Minibinder variants against a phytocyanin domain-containing protein

The target is a phytocyanin domain-containing protein from Apioideae.

Target sequence: MAAAGRHRHHLHHHHGHKSHETVHFKPSTDTVPFPSIPWIVPAVYNVSWNFNVKDWPHSNSTFRAGDILVFNYDQDLHNVVPVDEANYLNCSIPEVAAVIYNSGHDSIVLGPGTNYFICGTMGHCIAGMLMNVTAT

Starting binder sequence: NDEEKNRMMMIIIEALEEVMKFAMAKGVPPKGMSINDFFALAMALVDSGEYTLKEILEILKEKLKEAFGGSPEVVKKVEEVFDKRIAEVQ

Every structure and every effect on binding described here comes from calculation, not from experiment.

1. Q: What does E14F, in the binder's first helix, do to the starting design? A: Computed binding goes down. E14 only grazes the target's L77, whereas F14 lies against both L77 and H124. The added contact does not explain the loss, though the bulky ring may fit this edge of the site less comfortably than a flexible, polar side chain. The start remains the working design.

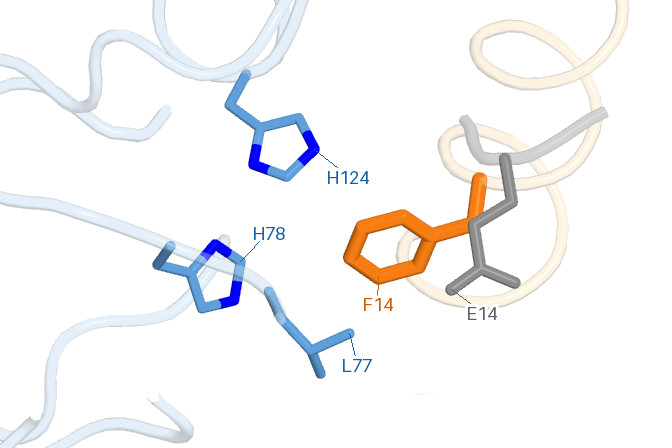
E14F near target L77, H78 and H124, with the old side chain in gray, the new one in orange and the target's residues in blue. Throughout, dashed lines are the polar contacts of just the one model drawn; the text goes by what most predictions agree on, which may be fewer bonds.

2. Q: How does E17H, one turn further along the helix, fare? A: Predicted affinity is far lower. E17 rests against the target's M122, and with histidine there the calculation cannot place the binder reliably. Glutamate can offer its methylene groups to a methionine while leaving its charge exposed, an arrangement that a rigid ring may be unable to copy.

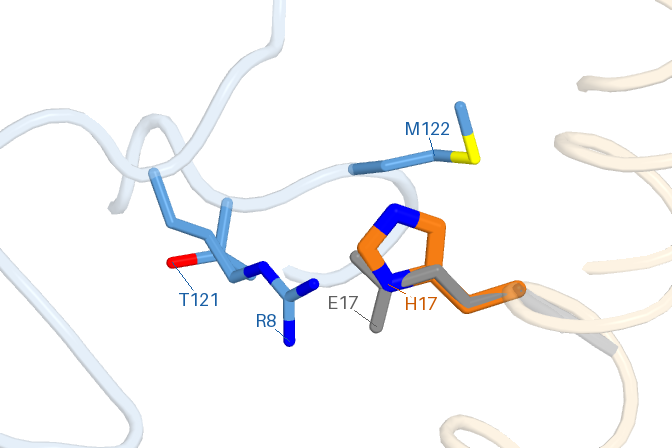
E17H, overlaid on the working design's pose, with target R8, T121 and M122.

3. Q: What about the pair D2P/E17K? A: It is strongly disfavored by the calculation. In the working design, D2 makes a backbone hydrogen bond with the target's N52 and sits near the like charge of target D55, while E17 meets target M122. The new design has no dependable bound structure. Proline constrains the backbone and lysine reverses a charge, but this design alone cannot separate their effects.

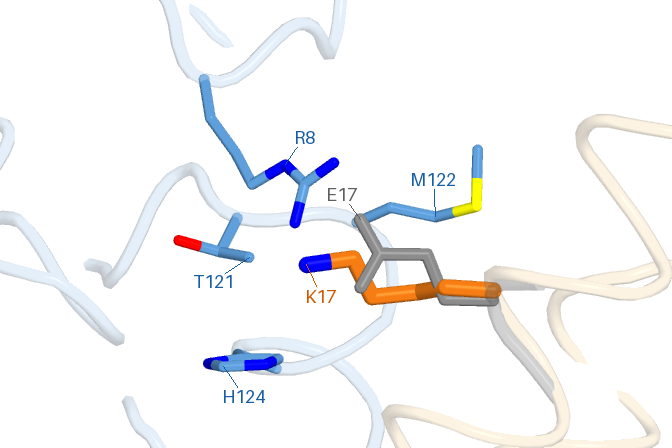
E17K from D2P/E17K, overlaid on the working design's pose, with target R8, T121, M122 and H124.

4. Q: In the second helix, what follows from F39L? A: The design is predicted to bind much more weakly. F39 covers the target's M122, G123 and I126, and with leucine no clear binding arrangement emerges. Since glycine has no side chain, G123 plausibly leaves a shallow surface that suits a broad, flat ring better than a smaller, branched group.

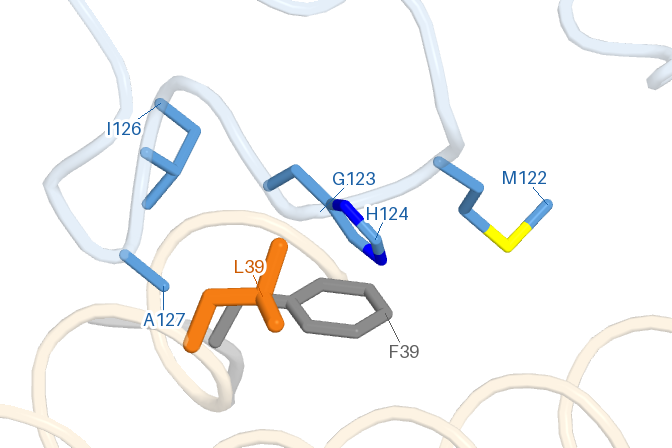
F39L, superimposed on the working design's pose, beside target M122, G123 and I126.

5. Q: And F39R, at the same position? A: Computed binding falls sharply, and the binder's placement is again uncertain. Arginine has length and a flat end group, but it would bring a charge to the nonpolar patch at target M122, G123 and I126. Taken with leucine, this suggests that both shape and hydrophobicity matter here. F39 stays.

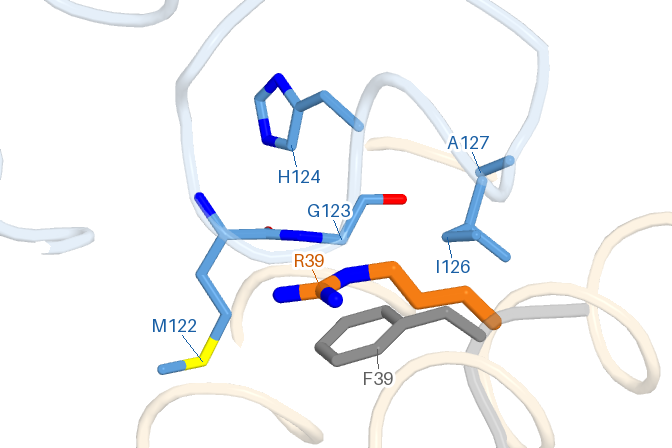
F39R, superimposed on the working design's pose, beside target M122, G123 and I126.

6. Q: Back in the first helix, what is the effect of K5H/I13Q? A: The pair is predicted to impair binding severely. K5 makes only slight contact with the target's N52, while I13 sits against its F51 and A127. The mutant complex is too uncertain for its contacts to be read. The closer involvement of I13 makes it the likelier source of the loss, although two simultaneous mutations leave that open.

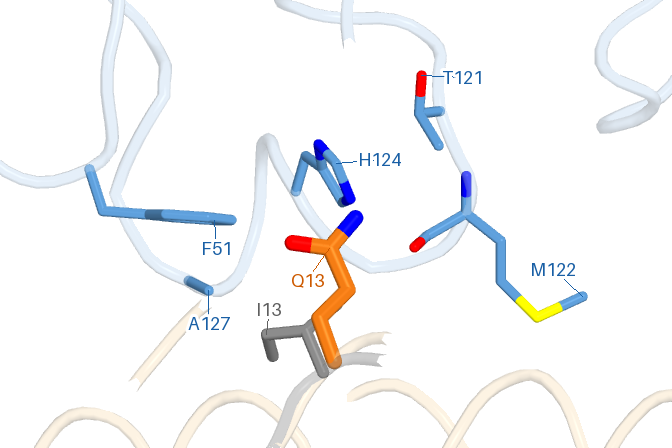
I13Q from K5H/I13Q, laid onto the working design's pose, with target F51, M122, H124 and A127.

7. Q: What does I13Q do alone? A: Predicted affinity is again far lower, with no trustworthy bound structure, so this mutation does the damage without help from K5H. Glutamine would put an amide between the nonpolar side chains of target F51 and A127, where it probably gives up water without finding hydrogen bonds in return.

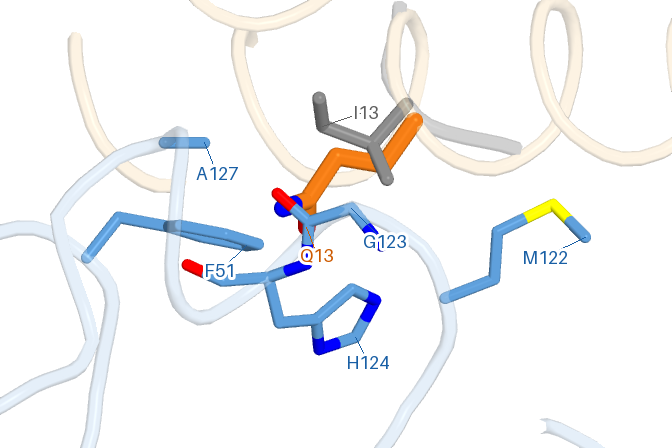
I13Q, laid onto the working design's pose, with target F51, M122, H124 and A127.

8. Q: And E17K alone? A: The calculation heavily disfavors it, so D2P is not needed to account for the result of design 3. The binder's position is too uncertain to tell whether K17 still meets target M122. Lysine has methylene groups just as glutamate does, so the losses with both lysine and histidine suggest that the negative charge also matters. The working design keeps E17.

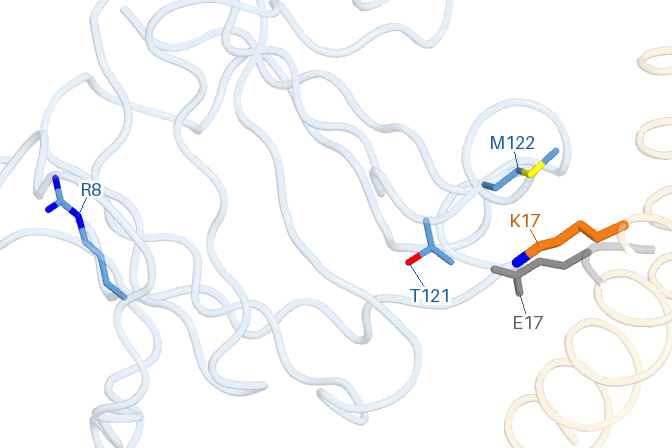
E17K with target R8, T121 and M122.

9. Q: What happens with K21G/D47S, one mutation in each of the first two helices? A: The design is predicted to bind more weakly. K21 lightly brushes the target's M122, as D47 does its K54, and without them the model settles on no reliable complex. Such light contacts explain little. Glycine may destabilize the helix, and serine may forfeit an attraction to K54, but neither mutation is tested alone.

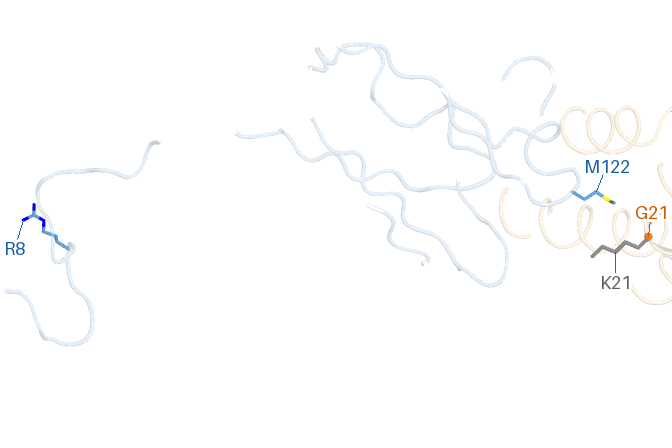
K21G from K21G/D47S, with target R8 and M122.

10. Q: How does A40K, in the second helix, compare with the working design? A: Computed binding is about the same. A40 hardly reaches the target's I126, while the longer lysine lies against it. Perhaps the extra contact only repays the cost of restraining a flexible, charged side chain. The mutation is not kept, and the working design is still the start.

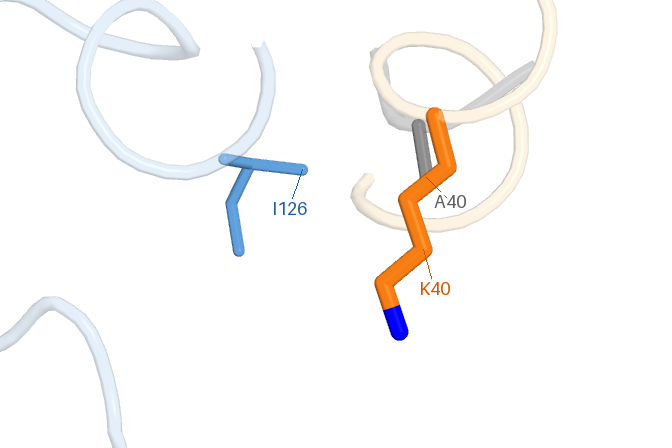
A40K next to target I126.

11. Q: What does M43R do, a turn further along? A: Predicted affinity is much higher. M43 simply rests on the target's A127. R43 keeps that contact and adds hydrogen bonds to the backbone of target F51 and A127, as well as to N52, despite the nearby positive charge of target K54. Arginine's donor groups suit exposed backbone carbonyls, which may contribute, though removing methionine could matter too. M43R enters the working design.

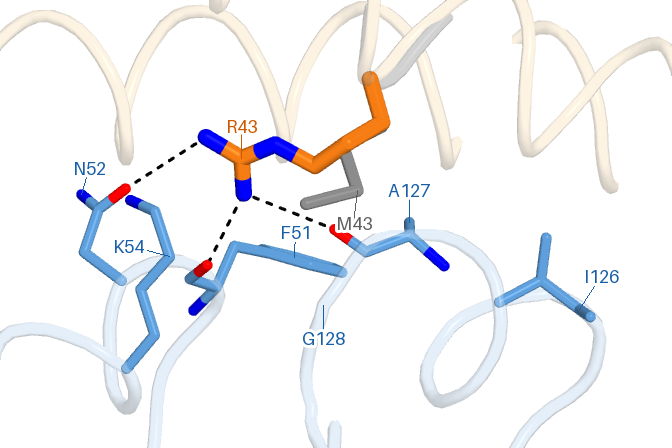
M43R among target F51, N52, K54 and A127.

12. Q: With R43 in place, what comes of M10I in the first helix? A: Computed binding goes up. Both methionine and isoleucine sit against the target's F51 and L77, so the partners alone do not explain the gain. Isoleucine has fewer rotatable bonds and may cover the same hydrophobic surface while losing less freedom. The working design now carries M10I/M43R.

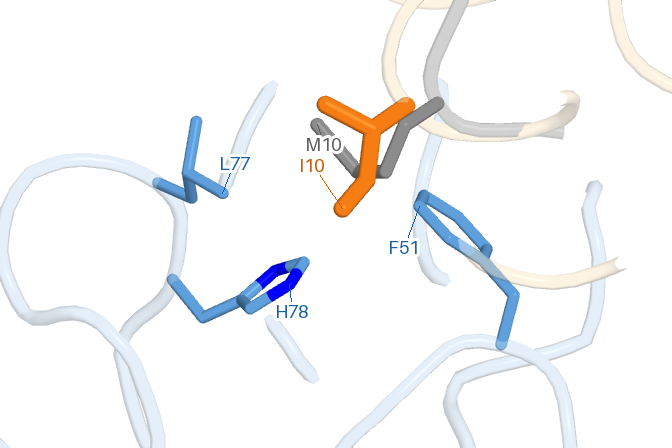
M10I facing target F51, L77 and H78.

13. Q: How does the calculation treat D2H/I13Y? A: It predicts far weaker binding. D2 has its backbone hydrogen bond with target N52, and I13 is tucked against target F51 and A127, but the mutant cannot be placed with any certainty. Tyrosine may be too large and polar for position 13, in keeping with the loss from I13Q, although a contribution from D2H cannot be excluded.

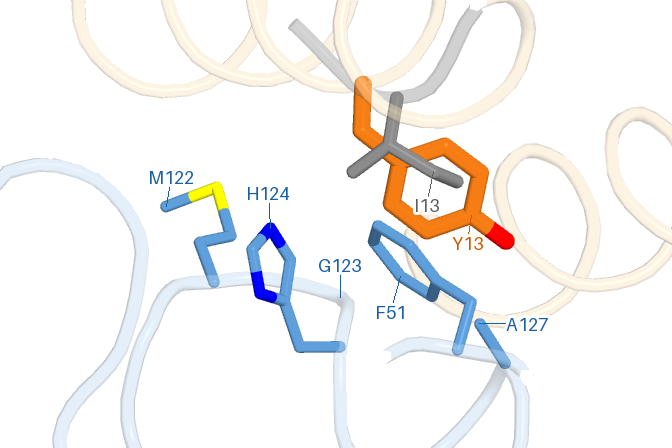
I13Y from D2H/I13Y, with target F51, M122, H124 and A127.

14. Q: What is the effect of adding a hydroxyl group through F39Y? A: Predicted affinity is lower. Y39 covers target M122, G123 and I126 just as F39 does, and the loss is milder than those seen earlier with leucine and arginine. The ring seems to preserve the fit, while the hydroxyl may be costly beside a nonpolar surface. Phenylalanine is retained.

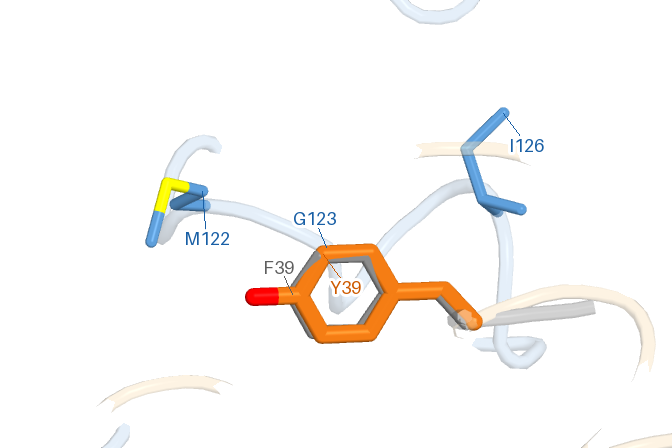
F39Y with target M122, G123 and I126.

15. Q: What about F38I, at the neighboring position? A: It is predicted to impair binding. Neither F38 nor I38 makes lasting contact with the target, so the interface contacts offer no explanation. The ring may support the binder's own fold and so help to position the second helix. F38 stays.

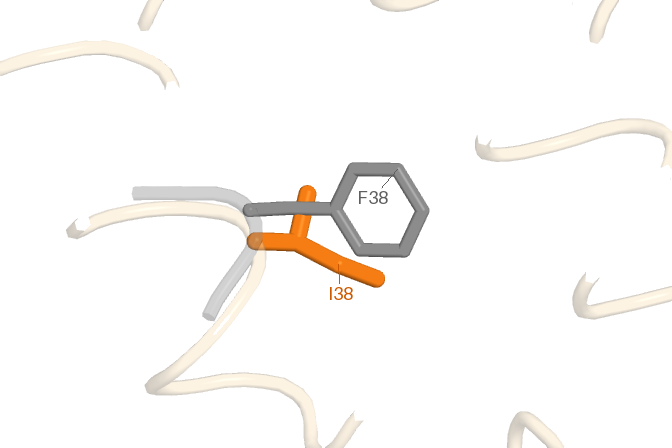
F38I in the binder, with no target residue near enough to be drawn.

16. Q: What does R43A do to the working design? A: Computed binding is essentially unchanged. Alanine still touches target A127 but loses the hydrogen bonds to the backbone of F51 and A127, along with the repulsion from target K54. These effects may cancel, and the earlier gain from M43R may owe much to the removal of methionine. It cannot safely be credited to hydrogen bonds alone. The working design keeps R43.

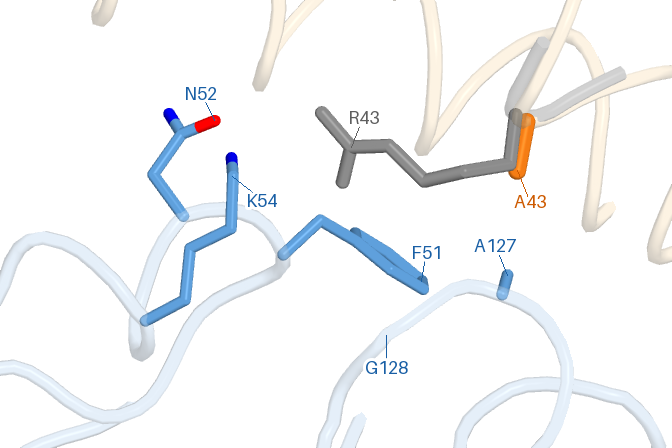
R43A among target F51, N52, K54 and A127.

17. Q: How does I13A/E14K, in the first helix, turn out? A: The design is predicted to bind more tightly. Where I13 presses against target F51 and A127, A13 only skims F51 and H124, and K14 grazes target L77 much as E14 does. Elsewhere, the binder's I35 gains contact with target M122. A smaller residue at 13 may let the helices settle differently, or the charge reversal at 14 may help, but neither is isolated. Both mutations join the working design.

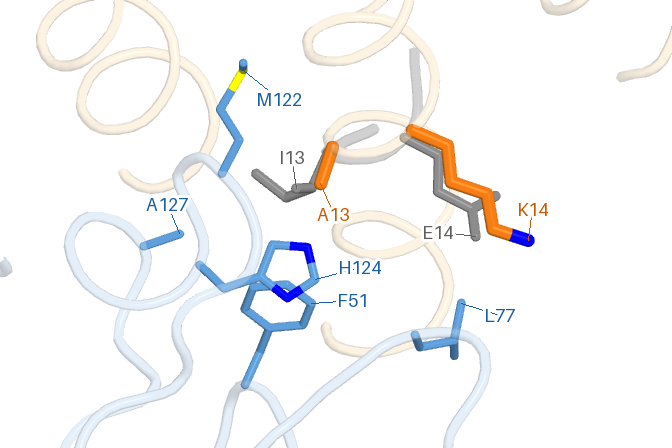
I13A/E14K with target F51, L77, M122, H124 and A127.

18. Q: On this background, what does A40L bring? A: Predicted affinity stays about level. Leucine makes fuller contact with the target's I126 than alanine does, as lysine did in design 10. Since neither a charged nor a hydrophobic extension shifts the outcome, position 40 looks like a tolerant rim position. A40 is kept.

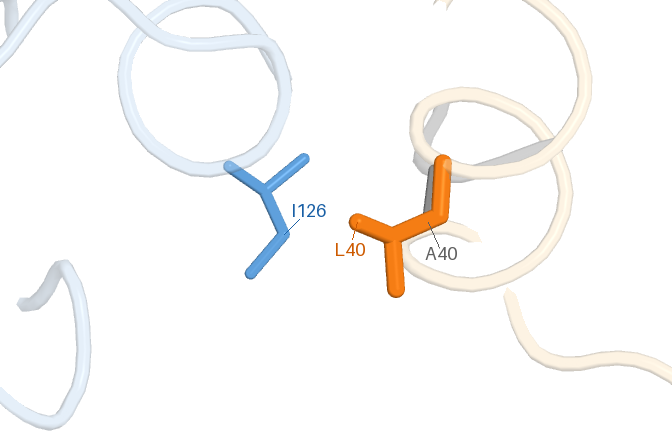
A40L next to target I126.

19. Q: And what of the combination A40L/R43F? A: Computed binding drops steeply. L40 again lies against target I126, while F43 keeps contact with target A127 but loses the hydrogen bonds to the F51 and A127 backbone. Because A40L alone is neutral, the loss points to R43F, at least alongside L40. Alanine lacks those bonds too and was tolerated, so the likelier problem is a bulky nonpolar group beside polar backbone atoms, which would also fit methionine's poorer showing. Neither mutation is kept.

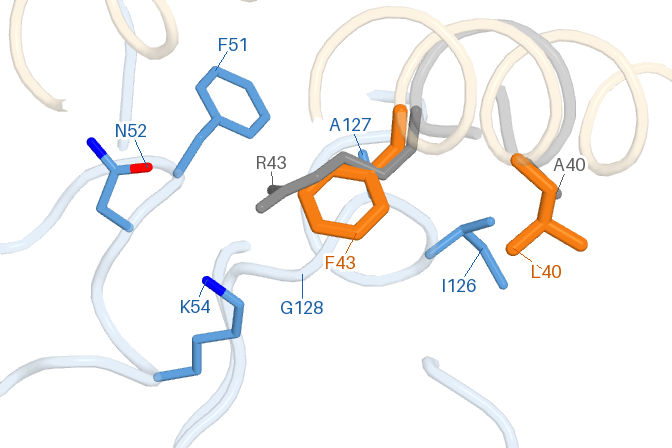
A40L/R43F with target F51, N52, K54, I126 and A127.

The best design overall is design 17, which carries M10I/I13A/E14K/M43R. It is predicted to bind far more tightly than the start, and its interface is modelled with confidence.

Final binder sequence: NDEEKNRMMIIIAKALEEVMKFAMAKGVPPKGMSINDFFALARALVDSGEYTLKEILEILKEKLKEAFGGSPEVVKKVEEVFDKRIAEVQ

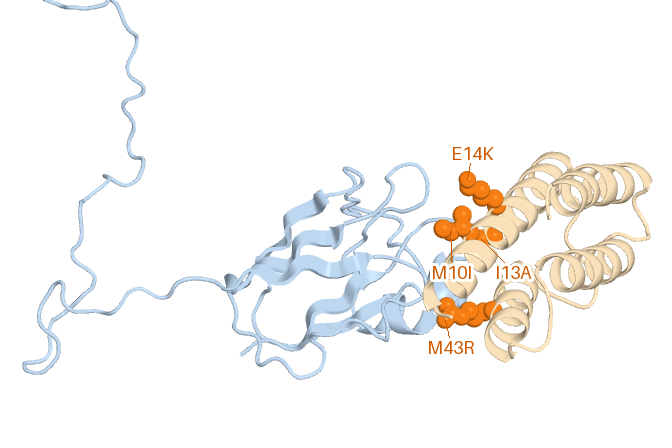
The whole final complex, with the target in pale blue, the binder in pale orange and the side chains of M10I/I13A/E14K/M43R as orange spheres.

What, then, does this target want from a binder? The predictions favor two helices that cover its nonpolar side chains and meet its exposed backbone with polar groups. On the first helix, the binder's M9 and I10 cover target F51, with I10 also reaching L77 and preferred over methionine. The binder's D2 and N6 form hydrogen bonds with target N52 and the F51 backbone, respectively. Target M122 is surrounded by the binder's E17, M20, K21, I35 and F39, while the binder's N36 and F39 meet target I126.

Within the binder, the calculation favors phenylalanine at 39 over tyrosine, and by a wide margin over leucine or arginine. It strongly favors glutamate at 17 over histidine or lysine. At 43 it accepts arginine or a small alanine and disfavors the larger nonpolar methionine and phenylalanine. At 13 it favors alanine, tested only together with K14, and disfavors glutamine and probably tyrosine. The predictions also argue against phenylalanine at 14, against K21G/D47S, and against replacing F38 with isoleucine, even though that residue has no steady contact with the target. Extra contact at 40 brings no computed gain, so the fit of each side chain to its surroundings appears to count for more than the amount of surface it touches.